The target is a bacterial nucleotidyltransferase domain-containing protein.

Target sequence: MNSWMQRLVDGARKILPEGYGLYLFGSRAAGGGADSDYDLGVDGPVPLPAGVMTRLEEMGDALPTLAKLDWVDLRRVQAGFREACLRGAVRLG

Starting nanobody binder, numbered sequentially along the chain: QVQLQESGGGLVQPGGSLRLSCAASGSVSSIKFMGWYRQPPGKQREWVATISRNDVTYYADSVKGRFAISRDNAKNTVYLQMNDLKPEDTAVYYCNALSSGGESWGQGTQVTVSS

A model of the two together, with the target as the first chain:
Amino acid sequence: MNSWMQRLVDGARKILPEGYGLYLFGSRAAGGGADSDYDLGVDGPVPLPAGVMTRLEEMGDALPTLAKLDWVDLRRVQAGFREACLRGAVRLG
Amino acid sequence: QVQLQESGGGLVQPGGSLRLSCAASGSVSSIKFMGWYRQPPGKQREWVATISRNDVTYYADSVKGRFAISRDNAKNTVYLQMNDLKPEDTAVYYCNALSSGGESWGQGTQVTVSS
Repeated sequence: MNSWMQRLVDGARKILPEGYGLYLFGSRAAGGGADSDYDLGVDGPVPLPAGVMTRLEEMGDALPTLAKLDWVDLRRVQAGFREACLRGAVRLG
Repeated sequence: QVQLQESGGGLVQPGGSLRLSCAASGSVSSIKFMGWYRQPPGKQREWVATISRNDVTYYADSVKGRFAISRDNAKNTVYLQMNDLKPEDTAVYYCNALSSGGESWGQGTQVTVSS
């Protein structure tokens, strides 16, 4: 795990409510190229409270990287897509 | 806001092919994922396929190897190529876009697979 990703995980841990996990999915989770975007999923017992996703996005935007981060709350997408995302995902925190 | 317009539905025989199109307009730069869902007669809407901003594709197990999702960024259009169609693929197919502001849905297009 590179240094800016450790900051991402540490920052997300401070922002996410208890019981939520952070996951990397998509091409980066499947071993995709270094220039691929990062698809970041958060998954917990219910959809995130208001404002939490904005805080995660702002924290991610402040990281020392040019990588593009696409955040998704996996409890706000339909269950089939959520399951597909999680099946290949790497849990980060 | 994102608006979605589907086209390409119709009647086809088993084993046949159709290509669905979904044109996006409005705040298209905010779209993170686009995809297709379907509602078979008498059943709940189910996920079919999704494509990410960087062209990573995801498929439901029931359509893997038969359906292909793709995107034409110049036209802000997503396609669903459906091959080897089966009667169980009969459904209303809906286009979906997931953006920062939430989900947007098209009106749906009917696909009927019948001999």

All structures and binding effects described here were computed, not measured.

In the first step, the predicted effect of N54->Y/E103->K on binding was strongly detrimental. Binder N54 in CDR2 had rested against target D37, while E103 in CDR3 had grazed target R76 and V77. The variant could not be placed reliably. A bulky ring at 54 or a positive charge near R76 may have been responsible, and the starting design remained the reference.

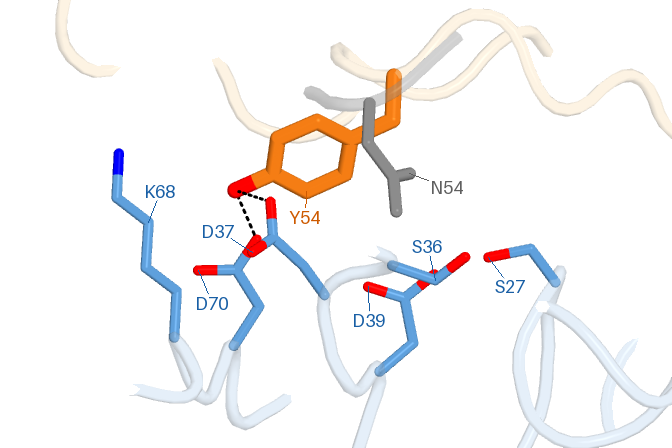
N54->Y near target S36, D37 and D39, with the old side chain gray, the new one orange and target residues blue. Dashes in these pictures mark polar contacts in a single prediction; the text counts only contacts that most of the models share.

For binding to the target, F33->Y/N54->T was predicted to be inconsequential. In CDR1, tyrosine kept the phenylalanine's contacts with target F25, V72 and F81 and added a hydrogen bond to D39. Threonine, like asparagine, lay against target D37. The extra bond brought no net gain in this pair, which was not kept.

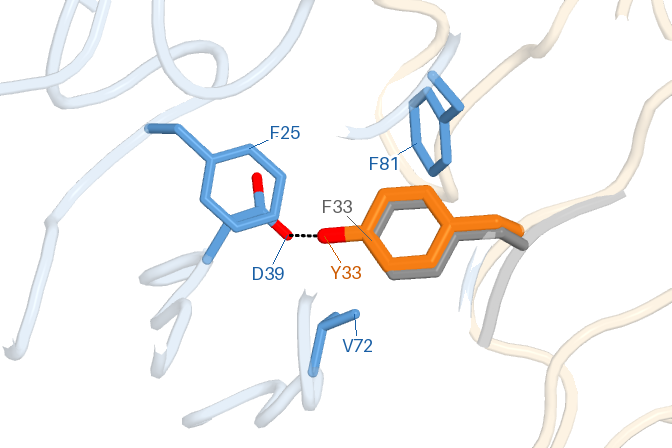
F33->Y with target F25, D39, V72 and F81.

Modelling S52->N/Y58->W, both in CDR2, suggested better binding. Tryptophan gave up the tyrosine's hydrogen bonds to target D39 and the G26 backbone, but still covered F25, G26 and F81 and also reached A84. Asparagine hydrogen-bonded to D39, which serine had only brushed, and binder N54 gained contact with target S36. The pair plausibly divided the work, with a larger ring on the nonpolar patch and an amide serving the carboxylate. Both changes entered the reference.

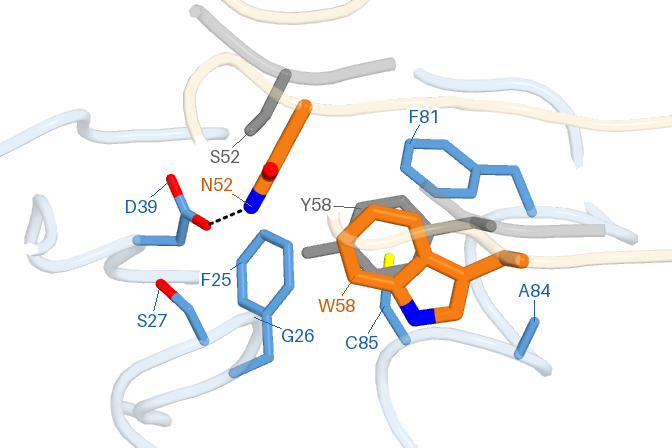
S52->N/Y58->W with target F25, G26, D39, F81 and A84.

Computed binding after R53->Y was far worse than that of the reference. This CDR2 arginine had formed salt bridges with target D37 and D70, which a neutral ring cannot reproduce. No dependable binding geometry emerged, and arginine stayed.

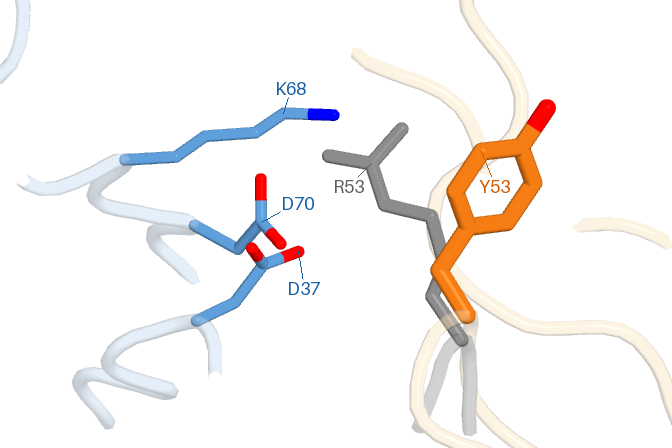
R53->Y with target D37, K68 and D70.

The model estimated that T50->G/R53->Y greatly diminished binding, again without a settled pose. Glycine removed the CDR2 side chain that had touched target F81. Because the tyrosine was already damaging alone, the step revealed little about position 50, and the pair was dropped.

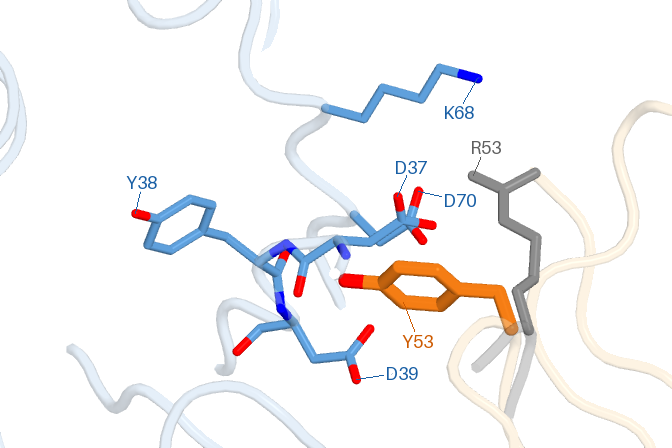
R53->Y near target D37, D39 and D70, with the variant laid onto the earlier design's pose.

Introducing T50->Y/W58->L sharply decreased predicted affinity and left the binder's placement uncertain. Both original residues had contacted target F81. Tyrosine may have crowded that spot, or leucine may have covered too little of the surface beneath the tryptophan. Neither was kept.

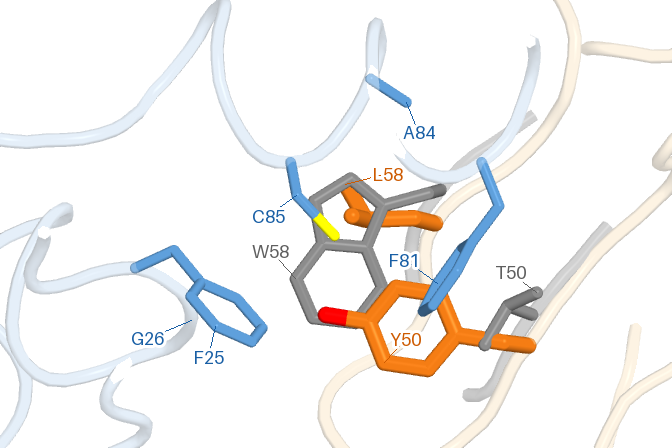
T50->Y/W58->L with target F25, G26, F81 and A84.

The computed effect of V56->E/L98->I was very unfavorable, and no reliable complex was obtained. Binder V56 in CDR2 had sat against target G26 and S27, while L98 in CDR3 had lightly touched V72 and V77. A carboxylate probably suited this acidic neighborhood poorly, although the isoleucine could not be cleared of blame. The reference stood.

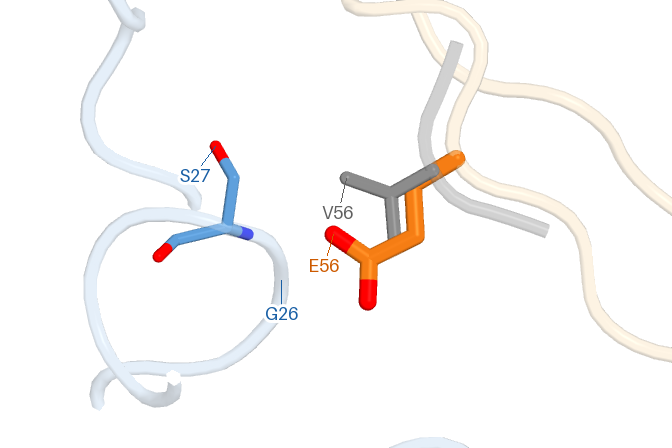
V56->E with target G26 and S27.

For binding, R53->I was predicted to be very harmful, and it too gave no trustworthy pose. An aliphatic side chain had now fared like an aromatic one, suggesting that target D37 and D70 needed arginine's charge more than mere bulk. The change was discarded.

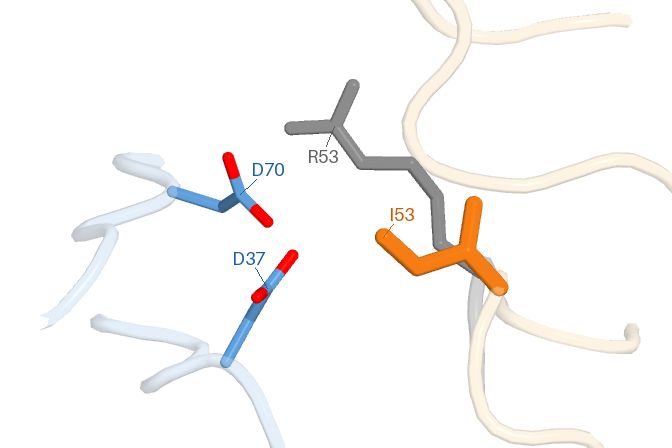
R53->I with target D37 and D70.

Evaluating K32->A/F33->Y in CDR1 suggested better binding. Alanine kept contact with target D70 but lost the hydrogen bond that K32 had made to the W71 backbone. Tyrosine stayed against target F25 and D39 and hydrogen-bonded to the latter, while losing contact with V72 and F81. The same tyrosine had brought no gain in an earlier pair, so the benefit may have depended on the alanine or on the intervening CDR2 changes. Both changes were carried forward.

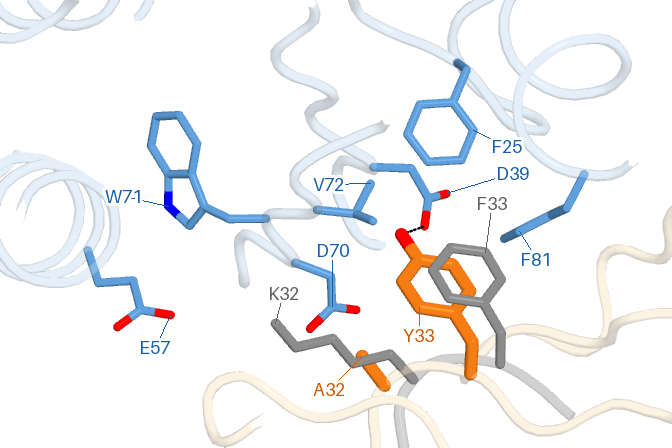
K32->A/F33->Y with target F25, D39, D70 and W71.

Modelled binding after Y33->T/S100->D was far below that of the reference, with no well-defined pose. Threonine retained a hydroxyl but lacked the ring that had met target F25 and carried that group to D39. In CDR3, aspartate put a negative charge where serine had grazed target E57. Either could have hurt, and both were rejected.

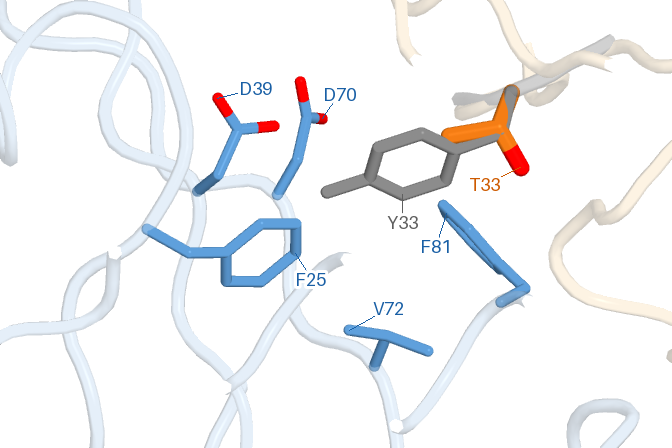
Y33->T near target F25, D39 and V72, with the variant laid onto the earlier design's pose.

The model estimated that V56->S/S100->G diminished binding. Serine lost valine's contact with target G26 and only skimmed S27, and binder N54 lost a hydrogen bond to the target D37 backbone. Glycine, like the serine it replaced, just reached target E57. The contacts pointed toward a loosened CDR2, without isolating the cause, and the pair was set aside.

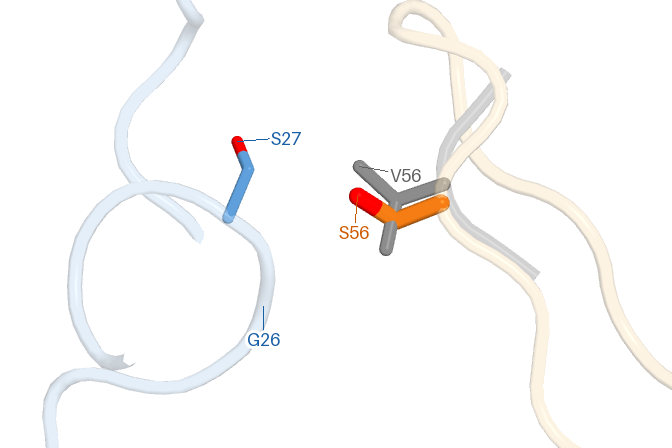
V56->S with target G26 and S27.

Introducing N54->F/S100->D greatly decreased predicted affinity. Phenylalanine extended its contact from target S36 and D37 to D35, but lacked the asparagine's hydrogen bond to the D37 backbone. Aspartate sat close to the like charge of target E57. A nonpolar ring on an acidic loop and charge repulsion were both plausible costs, and the reference was unchanged.

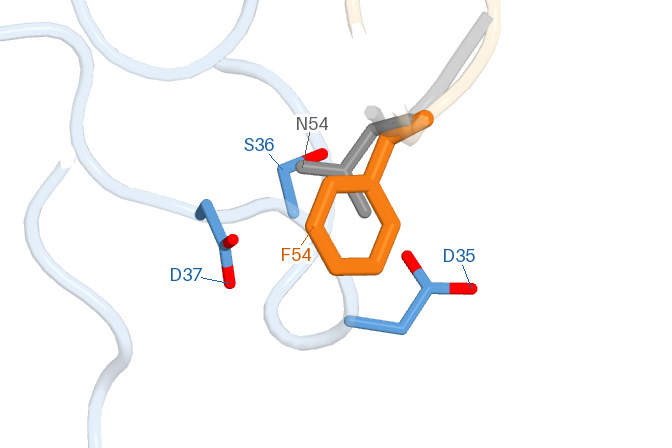
N54->F with target D35, S36 and D37.

The predicted effect of Y33->L/S100->T was severely detrimental. Leucine touched target F81 but abandoned F25 and D39, including the hydrogen bond, and threonine made no consistent contact. Binder framework residue W47 gained contact with target Q78, evidently too little to compensate. Neither change was retained.

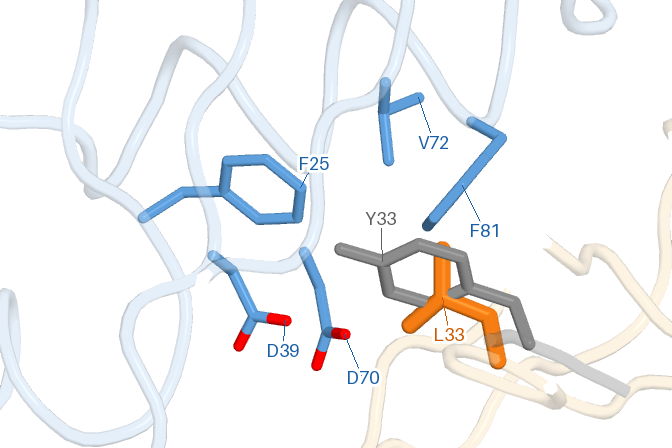
Y33->L with target F25, D39 and F81.

For binding, R53->N/S100->G was computed to be harmful. Asparagine only brushed target D37 and D70, forfeiting the salt bridge to D70, and glycine grazed M53 and E57. Binder V56 lost target G26, while W47 gained Q78. The decline was milder than with tyrosine or isoleucine at 53, perhaps because a small polar group was easier to accommodate, but the pair was still dropped.

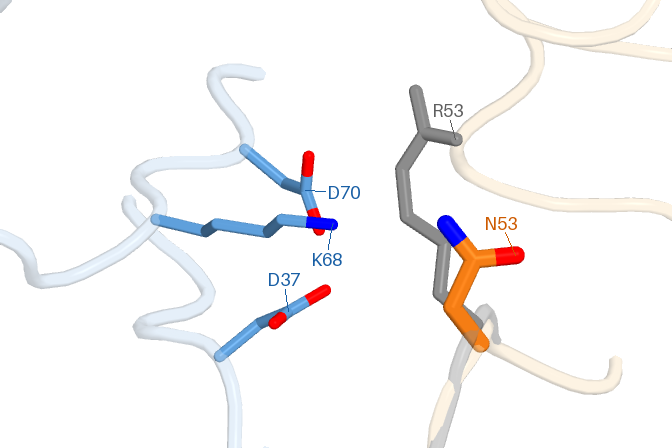
R53->N with target D37, K68 and D70.

Modelling Y33->M suggested much poorer binding. Methionine touched target F25, D39, V72 and F81, and binder W47 again reached Q78, but the hydrogen bond to D39 disappeared. Since phenylalanine had served reasonably without that bond, the loss of a rigid aromatic ring probably mattered too. Tyrosine stayed.

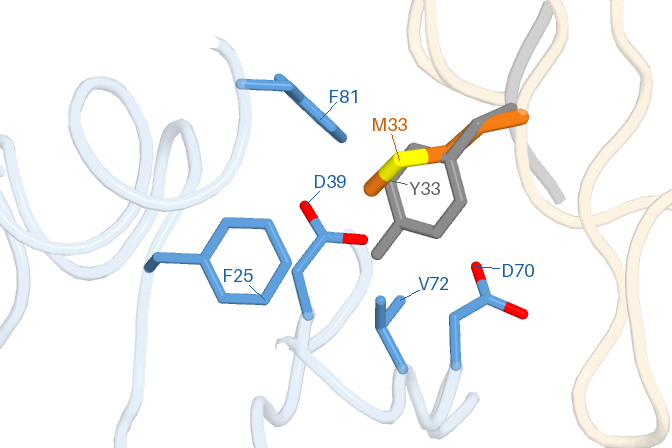
Y33->M with target F25, D39, V72 and F81.

Predicted binding after Y33->R/N54->R was far worse than that of the reference. R33 formed a salt bridge with target D39, hydrogen-bonded to the D70 backbone and touched V72 and F81. R54 formed salt bridges with target D37 and D39 and hydrogen bonds to S27 and the D37 backbone. Binder L98 and S100 also gained contacts, whereas R33 missed target F25 and binder W58 lost A84. The many new interactions did not explain the outcome, though burying charges beside binder R53 may have been costly. The pair was rejected.

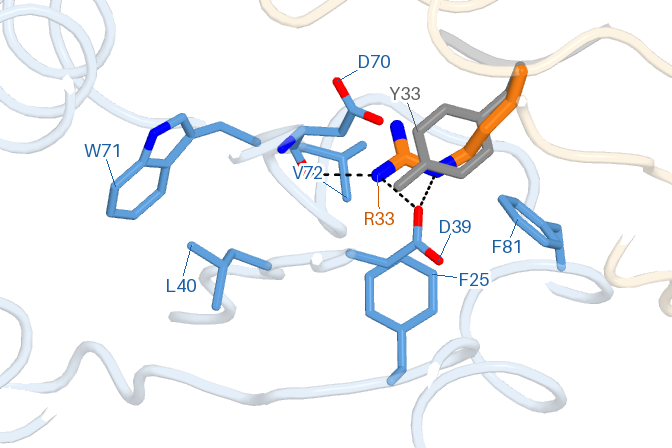
Y33->R with target F25, D39, D70, V72 and F81.

The model estimated that E103->Q boosted binding. The glutamate had only grazed target R76, whereas glutamine hydrogen-bonded to its backbone, and binder S100 gained a hydrogen bond to target E57. An amide can donate a hydrogen bond where a carboxylate cannot, which may have helped seat CDR3. The change joined the reference.

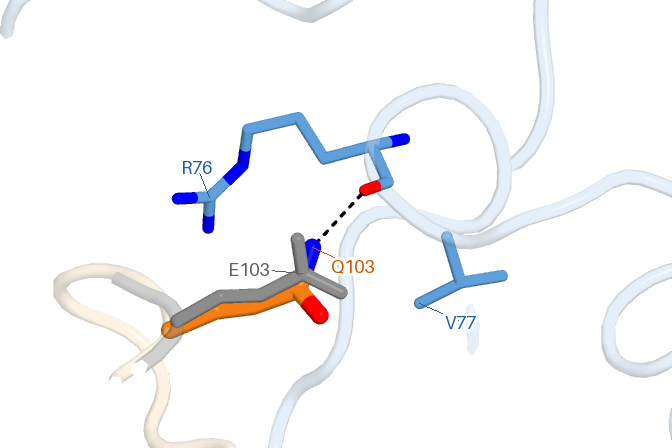
E103->Q with target R76 and V77.

Introducing I31->V/V56->T left predicted affinity about the same. Neither residue at CDR1 position 31 made lasting contact with the target. Threonine kept valine's contact with target G26 but not S27, and its similar branched shape probably made it tolerable. The reference was retained.

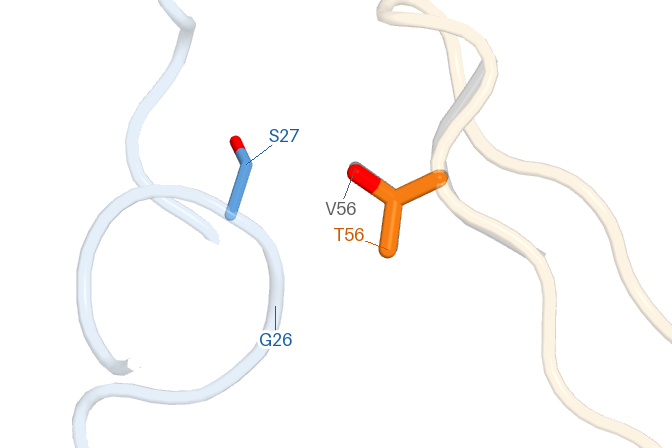
V56->T with target G26 and S27.

The best design overall carried K32->A/F33->Y/S52->N/Y58->W/E103->Q. It was predicted to bind far better than the starting nanobody, with a confidently modelled interface.

Final sequence: QVQLQESGGGLVQPGGSLRLSCAASGSVSSIAYMGWYRQPPGKQREWVATINRNDVTWYADSVKGRFAISRDNAKNTVYLQMNDLKPEDTAVYYCNALSSGGQSWGQGTQVTVSS

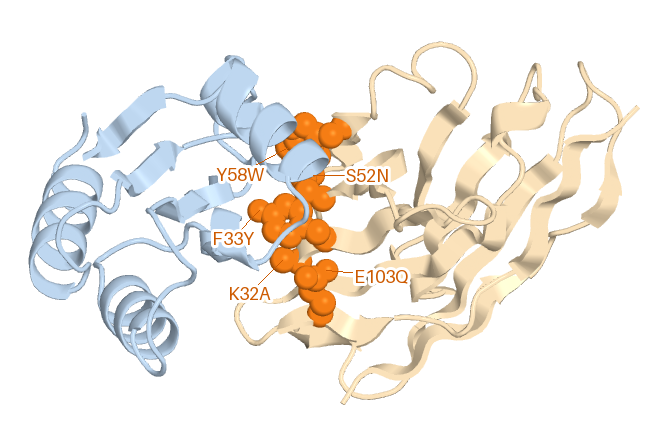
The final complex, with the target pale blue, the binder pale orange and the side chains that differ from the start as orange spheres.

The predictions favored a binder that covered the target's nonpolar patch with aromatic rings and met the neighboring acids with well-placed polar groups. Binder W58 lay over target F25, G26, F81 and A84, flanked by T50 and framework W47, while framework Y37 met target Q78. Position 33 favored an aromatic ring, with tyrosine both touching target F25 and bonding to D39, and alanine sufficed beside it at 32. The clearest charge requirement was binder R53 against target D70. Binder N52 and N54 supplied compact amides for target D39 and the D37 backbone, and position 56 suited a small branched residue against target G26. In CDR3, neutral donors were favored, with S100 at target E57 and Q103 at the R76 backbone.

The predictions argued most directly against removing the charge at binder position 53 or the ring at 33. On the weaker evidence of paired changes, they also disfavored bulky residues at 54, acids at 56 or 100, and a larger residue at 50 combined with a smaller one at 58. Extra contacts, even salt bridges, did not by themselves ensure better predicted binding.